# Designing a minibinder for an Actinomycetes nucleoid DNA-binding protein

The target is a nucleoid DNA-binding protein from Actinomycetes.

Target sequence: MSRSSGQAMETGTSRRINKREFISRAARRSGLSIKTMSQAHQALMGELIDSVAGGDVVVLNGFGRFYRQDHKGHKVRFGKESVSDYSVLKFSASRSVNRSLDACHGVLDGITETRREFAVV

Starting binder sequence: MSDTEIEWLNFLRLALKAQAARKRRRAKEENGDGSISEETKKEIRQLLKSAEQIAKAYRKALEEKKQ

Co-folded model of the target and the binder:
Amino acid sequence: MSRSSGQAMETGTSRRINKREFISRAARRSGLSIKTMSQAHQALMGELIDSVAGGDVVVLNGFGRFYRQDHKGHKVRFGKESVSDYSVLKFSASRSVNRSLDACHGVLDGITETRREFAVV
Amino acid sequence: MSDTEIEWLNFLRLALKAQAARKRRRAKEENGDGSISEETKKEIRQLLKSAEQIAKAYRKALEEKKQ
Repeated sequence: MSRSSGQAMETGTSRRINKREFISRAARRSGLSIKTMSQAHQALMGELIDSVAGGDVVVLNGFGRFYRQDHKGHKVRFGKESVSDYSVLKFSASRSVNRSLDACHGVLDGITETRREFAVV
Repeated sequence: MSDTEIEWLNFLRLALKAQAARKRRRAKEENGDGSISEETKKEIRQLLKSAEQIAKAYRKALEEKKQ
């Protein structure tokens, strides 16, 4: 049946799944309560942010790495500081994850360049 | 369940335990005398209970994979 009807794959486009729905789906998938999964999600995000803010690179085997990318401020000519330093949370997916995404289509015209799309939290 | 999903269960378990440990340390530092409020102790116990529930799911998934 997967060959004869592709409507669900390509129609309706992408939907936004908010945090509550994502956690609910993860809980059902794992057989855990929503309460347990919600607490685990909050702990994971907190540990991730704390580690990255401290300068660590967080490597999750089979998934990717999270790291801080710093952006230095600049002093303008003859002026005072006008751009403050800031940091951005970045993510780089593992090759195995990227390969899994490509395998769903079975057709590769080129290598995807979407690794930066996970840089925003 | 795939290998990646199984490893995510382990990461979630470890993250909960790490947060419990950090919460314990931070609470002790904030009180000055090293004591921890009952509310904070309750929160720490809940984190560890959730870690244990995830540990059970992790072990179950490993067992099913070996079949």

Every structure and binding outcome described here is a computational prediction, not a measurement.

## Contacts from the binder's two helices

The first variant has glutamate in place of Gln46, on binder helix 2, and its predicted binding resembles that of the parent, meaning the best design so far. Glutamine hydrogen-bonds to target Gln39, whereas the similarly sized glutamate only grazes it. That bond therefore seems to contribute little. The starting design remains the parent.

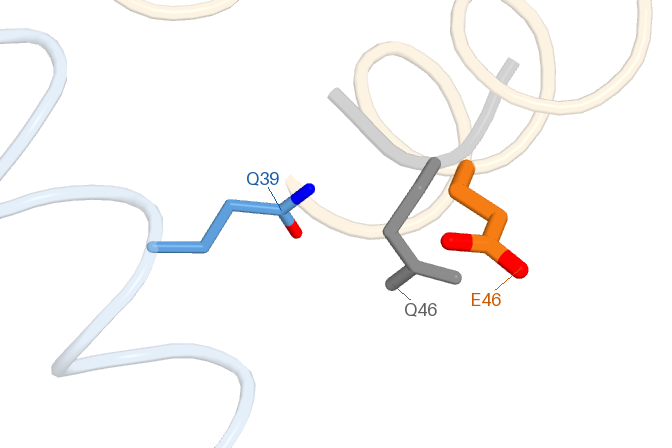
Glutamate (orange) in place of binder Gln46 (gray), with target Gln39 (blue). Here and below, any dashes link polar atoms that lie close in one sampled model; a bond that most other predictions lack is treated as absent in the text.

Once the binder has lysine in place of Leu9, threonine in place of Gln53 and leucine in place of Ile54, the modelled interaction is undermined. In the parent, Leu9 on helix 1 brushes target Ser30 and Leu32. On helix 2, Gln53 hydrogen-bonds to target Thr36, and Ile54 rests against target Leu32 and Thr36. The variant cannot be placed reliably on the target, and no single mutation can be blamed. None is kept.

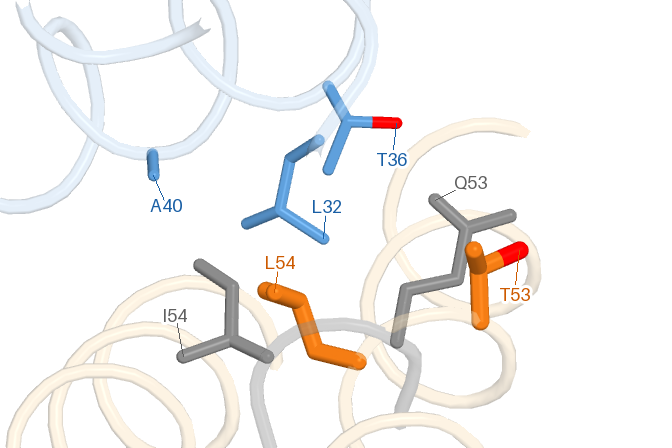
Leucine in place of binder Ile54 and threonine in place of Gln53, with target Leu32, Thr36 and Ala40.

Benchmarked against the parent, the variant with lysine in place of Leu12 ranks lower for predicted binding. This helix 1 leucine sits against target Ala40 and Leu44, both nonpolar. The lysine variant has no dependable bound structure, plausibly because burying a charge there is costly. Leucine stays.

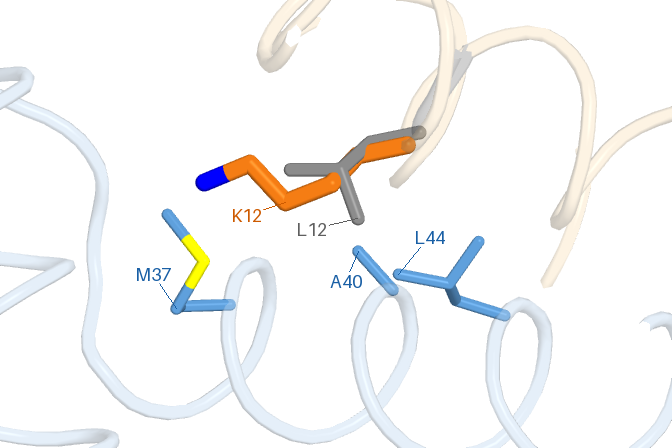
Lysine in place of binder Leu12, overlaid on the parent's pose, with target Met37, Ala40 and Leu44.

The thing to know about serine in place of Gln46 is that it strengthens the predicted interaction. Both side chains hydrogen-bond to target Gln39, so the contacts alone do not explain the gain. Perhaps the shorter serine gives up less freedom of movement to make the bond. This variant becomes the parent.

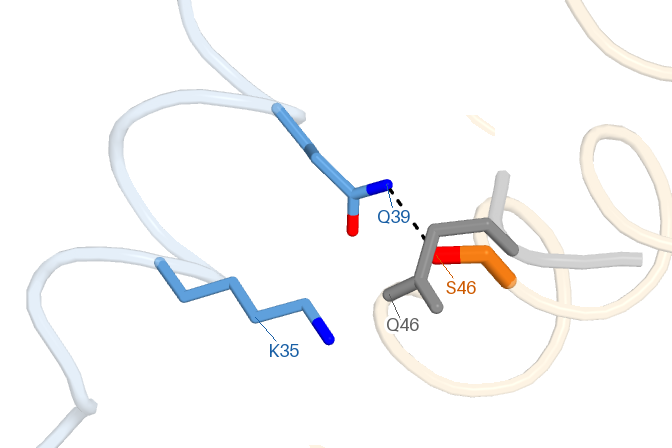
Serine in place of binder Gln46, with target Lys35 and Gln39.

Try tyrosine in place of Arg22, on helix 1, and binding drops sharply, according to the model. Arginine forms salt bridges with target Glu47 and Asp50. Neutral tyrosine cannot pair with those negative charges in the same way, which may be why no convincing complex emerges. Arginine is retained.

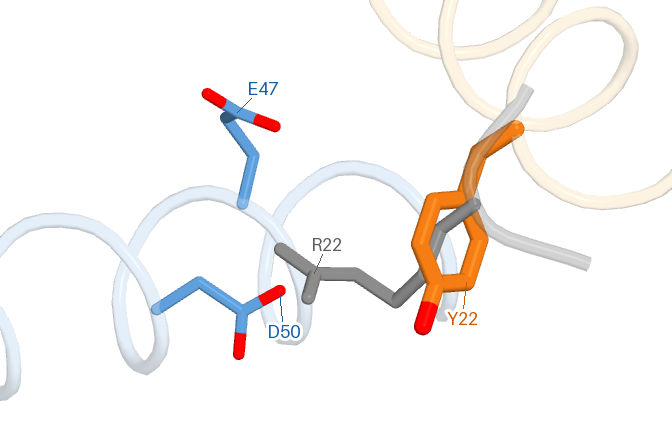
Tyrosine in place of binder Arg22, with target Glu47 and Asp50.

Predicted binding by the variant with tyrosine in place of Ser46 trails far behind the parent's. Serine hydrogen-bonds to target Gln39, while the variant's placement is too uncertain to assign contacts. Both residues carry a hydroxyl, so size is the likelier issue: small serine does best here, glutamine and glutamate are intermediate, and the bulky ring fares badly. Serine stays.

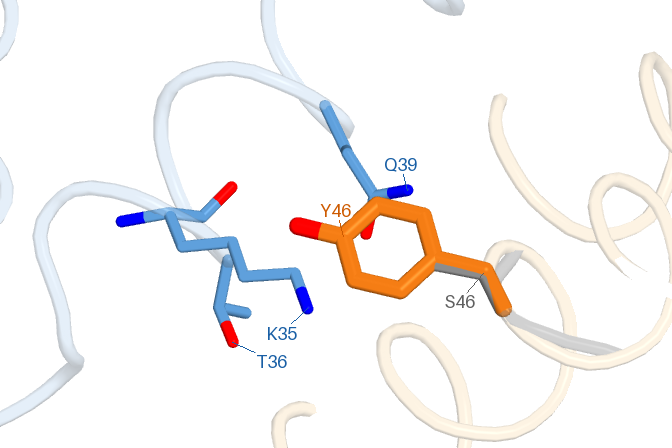
Tyrosine in place of binder Ser46, overlaid on the parent's pose, with target Lys35, Thr36 and Gln39.

## Along binder helix 1

Once alanine stands in place of Leu9, the computed interaction is weakened. Leucine makes only glancing contact with target Ser30 and Leu32, yet the alanine variant finds no reliable docking position. Such faint contacts do not explain the loss, and leucine may instead support the binder's own fold. The parent is unchanged.

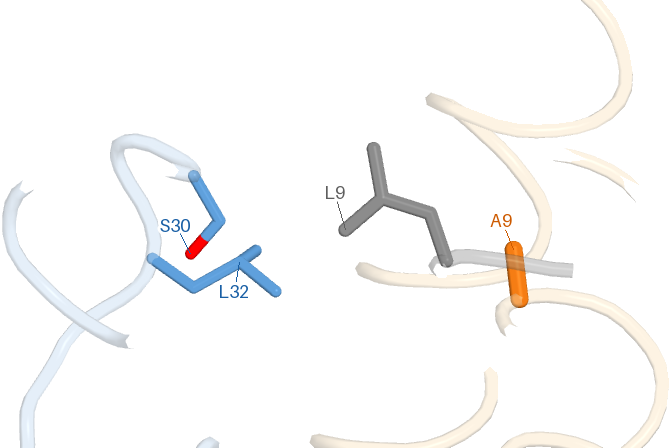
Alanine in place of binder Leu9, with target Ser30 and Leu32.

Set against the parent, the variant with phenylalanine in place of Leu12 ranks far higher for predicted binding. In this parent, leucine lies against target Met37, Ala40 and Leu44, and phenylalanine keeps the same partners. The larger ring probably fills this nonpolar patch more completely and shields more of it from water. Phe12 is carried forward alongside Ser46.

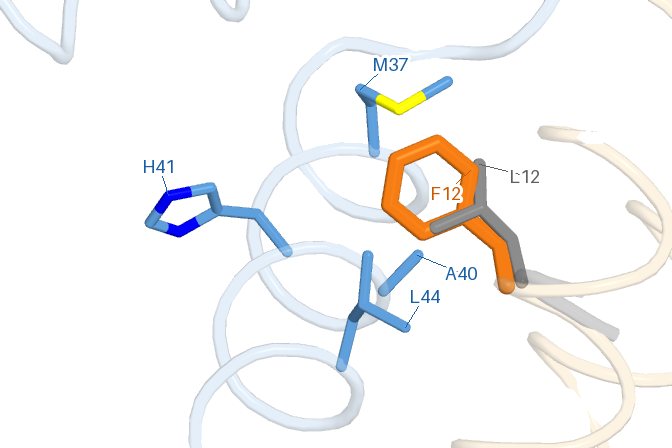
Phenylalanine in place of binder Leu12, with target Met37, Ala40, His41 and Leu44.

The point to note about glutamate in place of Arg22 is that it greatly weakens the modelled interaction. Arginine forms salt bridges to target Glu47 and Asp50 and also leans on the latter. The variant has no trustworthy bound arrangement, as might follow from bringing a negative charge up to an acidic patch. The mutation is dropped.

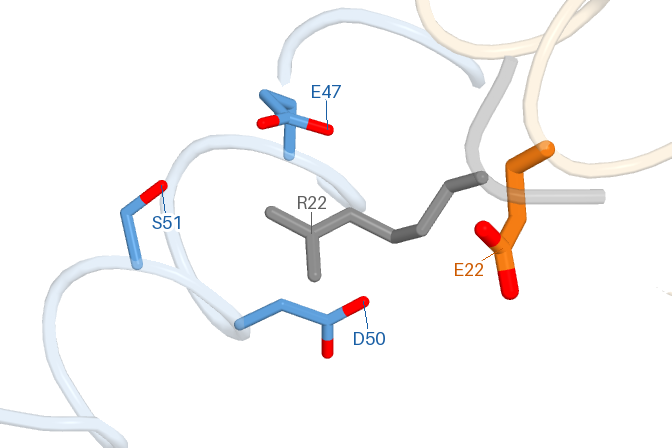
Glutamate in place of binder Arg22, with target Glu47, Asp50 and Ser51.

Try threonine in place of Leu16, and predicted binding drops. Leucine fits against target Gln39, Ala40 and Ala43, which the shorter, more polar threonine scarcely reaches. Binder Gln19 also loses its hydrogen bond to target Glu47, and binder Ile54 its packing against target Leu32, suggesting that position 16 helps seat both helices. Leucine is retained.

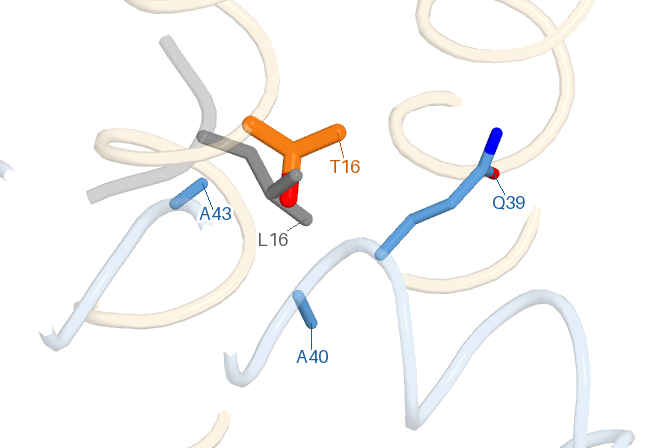
Threonine in place of binder Leu16, with target Gln39, Ala40 and Ala43.

Computed binding by the variant with valine in place of Leu16 falls far short of the parent's. Of leucine's partners, valine holds only target Ala40. Binder Ser50 gains a hydrogen bond to target Thr36, but binder Ala18 stops packing against target Glu47, and binder Gln19 no longer hydrogen-bonds to it. Valine and threonine are both short and branched at the beta carbon, so shape seems to matter beyond polarity. The contacts do not clearly explain why valine suffers more. Leu16 stays.

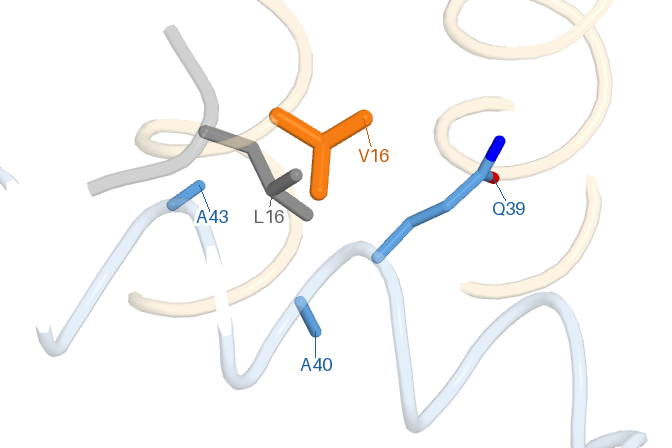
Valine in place of binder Leu16, with target Gln39, Ala40 and Ala43.

## The edge and centre of the interface

Once the binder carries tryptophan in place of Glu5, threonine in place of Gln19 and methionine in place of Ile54, the predicted interaction is strengthened. Near the start of helix 1, position 5 trades a salt bridge with target Arg29 for packing across target Ala26, Arg29 and Ser30. Thr19 keeps glutamine's hydrogen bond to target Glu47 but gives up its packing against target Ala43 and Glu47. On helix 2, Met54 retains contact with target Leu32 and exchanges target Thr36 for Met37. The gain belongs to the mutations as a group, and all three enter the new parent.

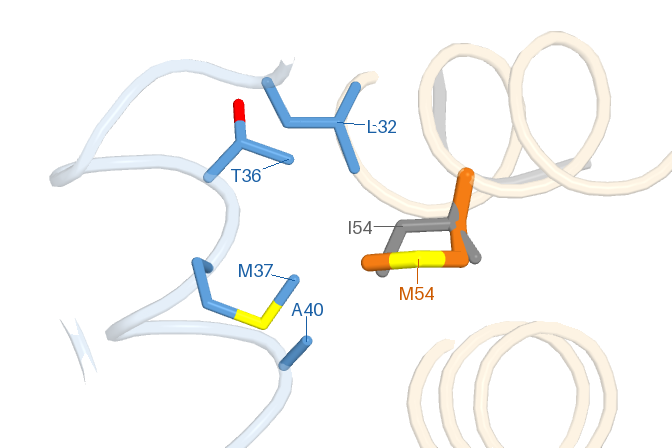
Methionine in place of binder Ile54, with target Leu32, Thr36, Met37 and Ala40.

Benchmarked against this parent, the variant with glutamine in place of Trp5 ranks far lower for predicted binding. Tryptophan covers target Ala26, Arg29 and Ser30, and with glutamine the binder's position becomes uncertain. A broad, flat ring appears to suit this helical surface better than a slim polar chain. Trp5 is kept, although this comparison does not measure its advantage over the original glutamate.

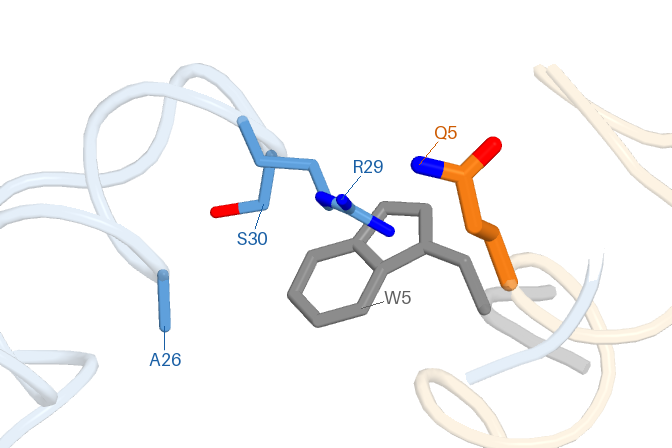
Glutamine in place of binder Trp5, with target Ala26, Arg29 and Ser30.

The thing to know about valine in place of Phe12 is that it severely weakens the computed interaction. The ring nestles against target Met37, Ala40 and Leu44, whereas the valine variant yields no well-defined complex. Taken with the leucine and lysine results, this suggests that the patch needs both volume and nonpolar character. Phenylalanine stays.

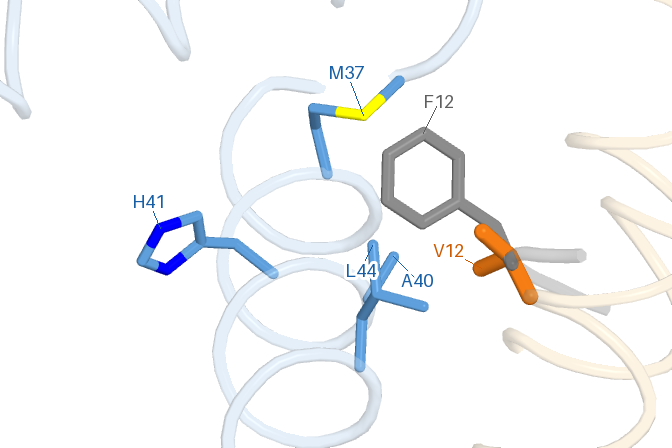
Valine in place of binder Phe12, with target Met37, Ala40, His41 and Leu44.

Try isoleucine in place of Leu16, glutamine in place of Ser50 and tryptophan in place of Gln53, and modelled binding drops steeply. In the parent, Leu16 meets target Gln39, Ala40 and Ala43. On helix 2, Ser50 hydrogen-bonds to target Gln39, and Gln53 skims target Leu32 and Thr36. The variant's contacts cannot be read with confidence. Beta branching at position 16 and added bulk on helix 2 are both possible causes, but they cannot be separated here. All three mutations are discarded.

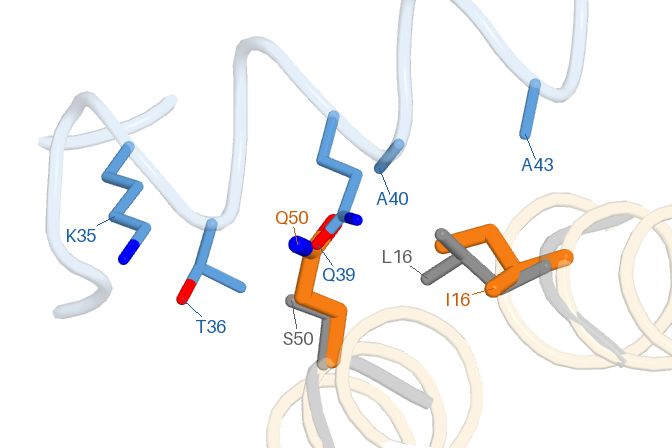
Isoleucine in place of binder Leu16 and glutamine in place of Ser50, overlaid on the parent's pose, with target Lys35, Thr36, Gln39, Ala40 and Ala43.

## The target's strands and acidic patch

With threonine in place of Trp8, valine in place of Thr19 and glutamine in place of Ser46, predicted binding trails the parent's by a wide margin. Trp8, on helix 1, lies against target Leu44 and the strand residues Leu60 and Phe63. Binder Thr19 and Ser46 hydrogen-bond to target Glu47 and Gln39, respectively. The variant, which has no reliable placement, removes a large ring, replaces a hydroxyl with a methyl group and reverses an earlier gain. Any of these could contribute, and none is adopted.

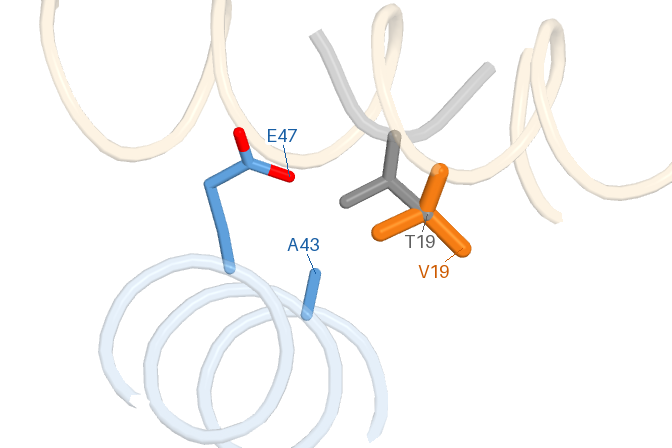
Valine in place of binder Thr19, with target Ala43 and Glu47.

Once aspartate is put in place of Glu7, on helix 1, the modelled interaction is preserved much as in the parent. Each side chain only brushes Asn61, in a target loop. Shortening a peripheral residue while keeping its charge presumably disturbs little. The parent keeps glutamate.

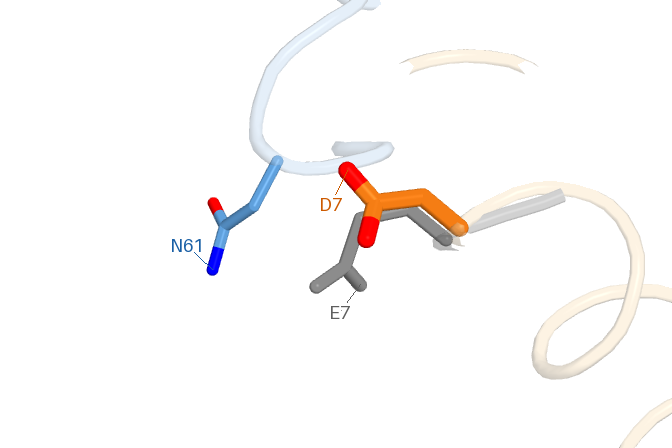
Aspartate in place of binder Glu7, with target Asn61.

Compared with the current parent, the variant with tyrosine in place of Arg22 ranks far lower for predicted binding, as it did in the earlier background. Here arginine forms a salt bridge with target Glu47. Tyrosine makes no lasting contact with the target, and binder Thr19 loses its hydrogen bond to that same glutamate. The gains elsewhere apparently do not make the positive charge dispensable, and Arg22 stays.

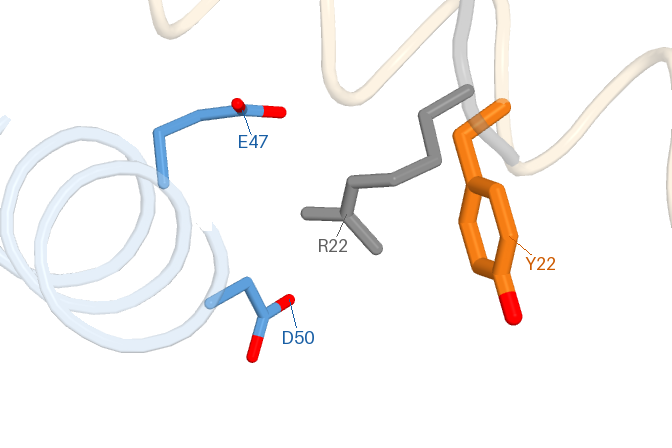
Tyrosine in place of binder Arg22, beside target Glu47 and Asp50.

## The interface as a whole

The best design overall has tryptophan in place of Glu5, phenylalanine in place of Leu12, threonine in place of Gln19, serine in place of Gln46 and methionine in place of Ile54. It ranks far above the starting design for predicted binding, and its interface is modelled with confidence.

Final binder sequence: MSDTWIEWLNFFRLALKATAARKRRRAKEENGDGSISEETKKEIRSLLKSAEQMAKAYRKALEEKKQ

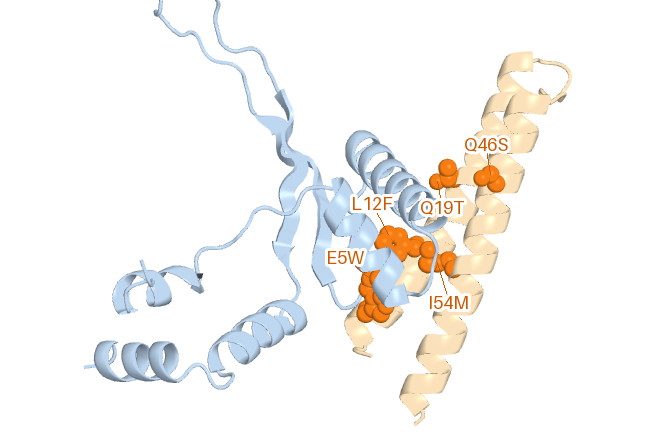
The final complex, with the target in pale blue, the binder in pale orange and the side chains that differ from the start as orange spheres.

The predictions favor a row of large, nonpolar side chains along binder helix 1. Position 12 does best with phenylalanine against target Met37, Ala40 and Leu44, position 16 with leucine against target Gln39, Ala40 and Ala43, and position 5 with tryptophan across target Ala26, Arg29 and Ser30. Binder Trp8 and Phe11 extend this surface toward target Leu60, though neither is tested alone.

At the acidic patch, the predictions favor arginine at binder position 22, paired with target Glu47. On helix 2, they favor a small polar serine at position 46, facing target Gln39. Binder Thr19 supplies a hydrogen bond to target Glu47, and binder Met54 lies against target Leu32 and Met37, but their individual worth is unresolved.

The binder changes to avoid, on these predictions, are lysine or valine at position 12, short beta-branched residues at 16, glutamine at 5, tyrosine or glutamate at 22, and a bulky ring at 46. Trimming Leu9 to alanine is also disfavored, even though it hardly meets the target.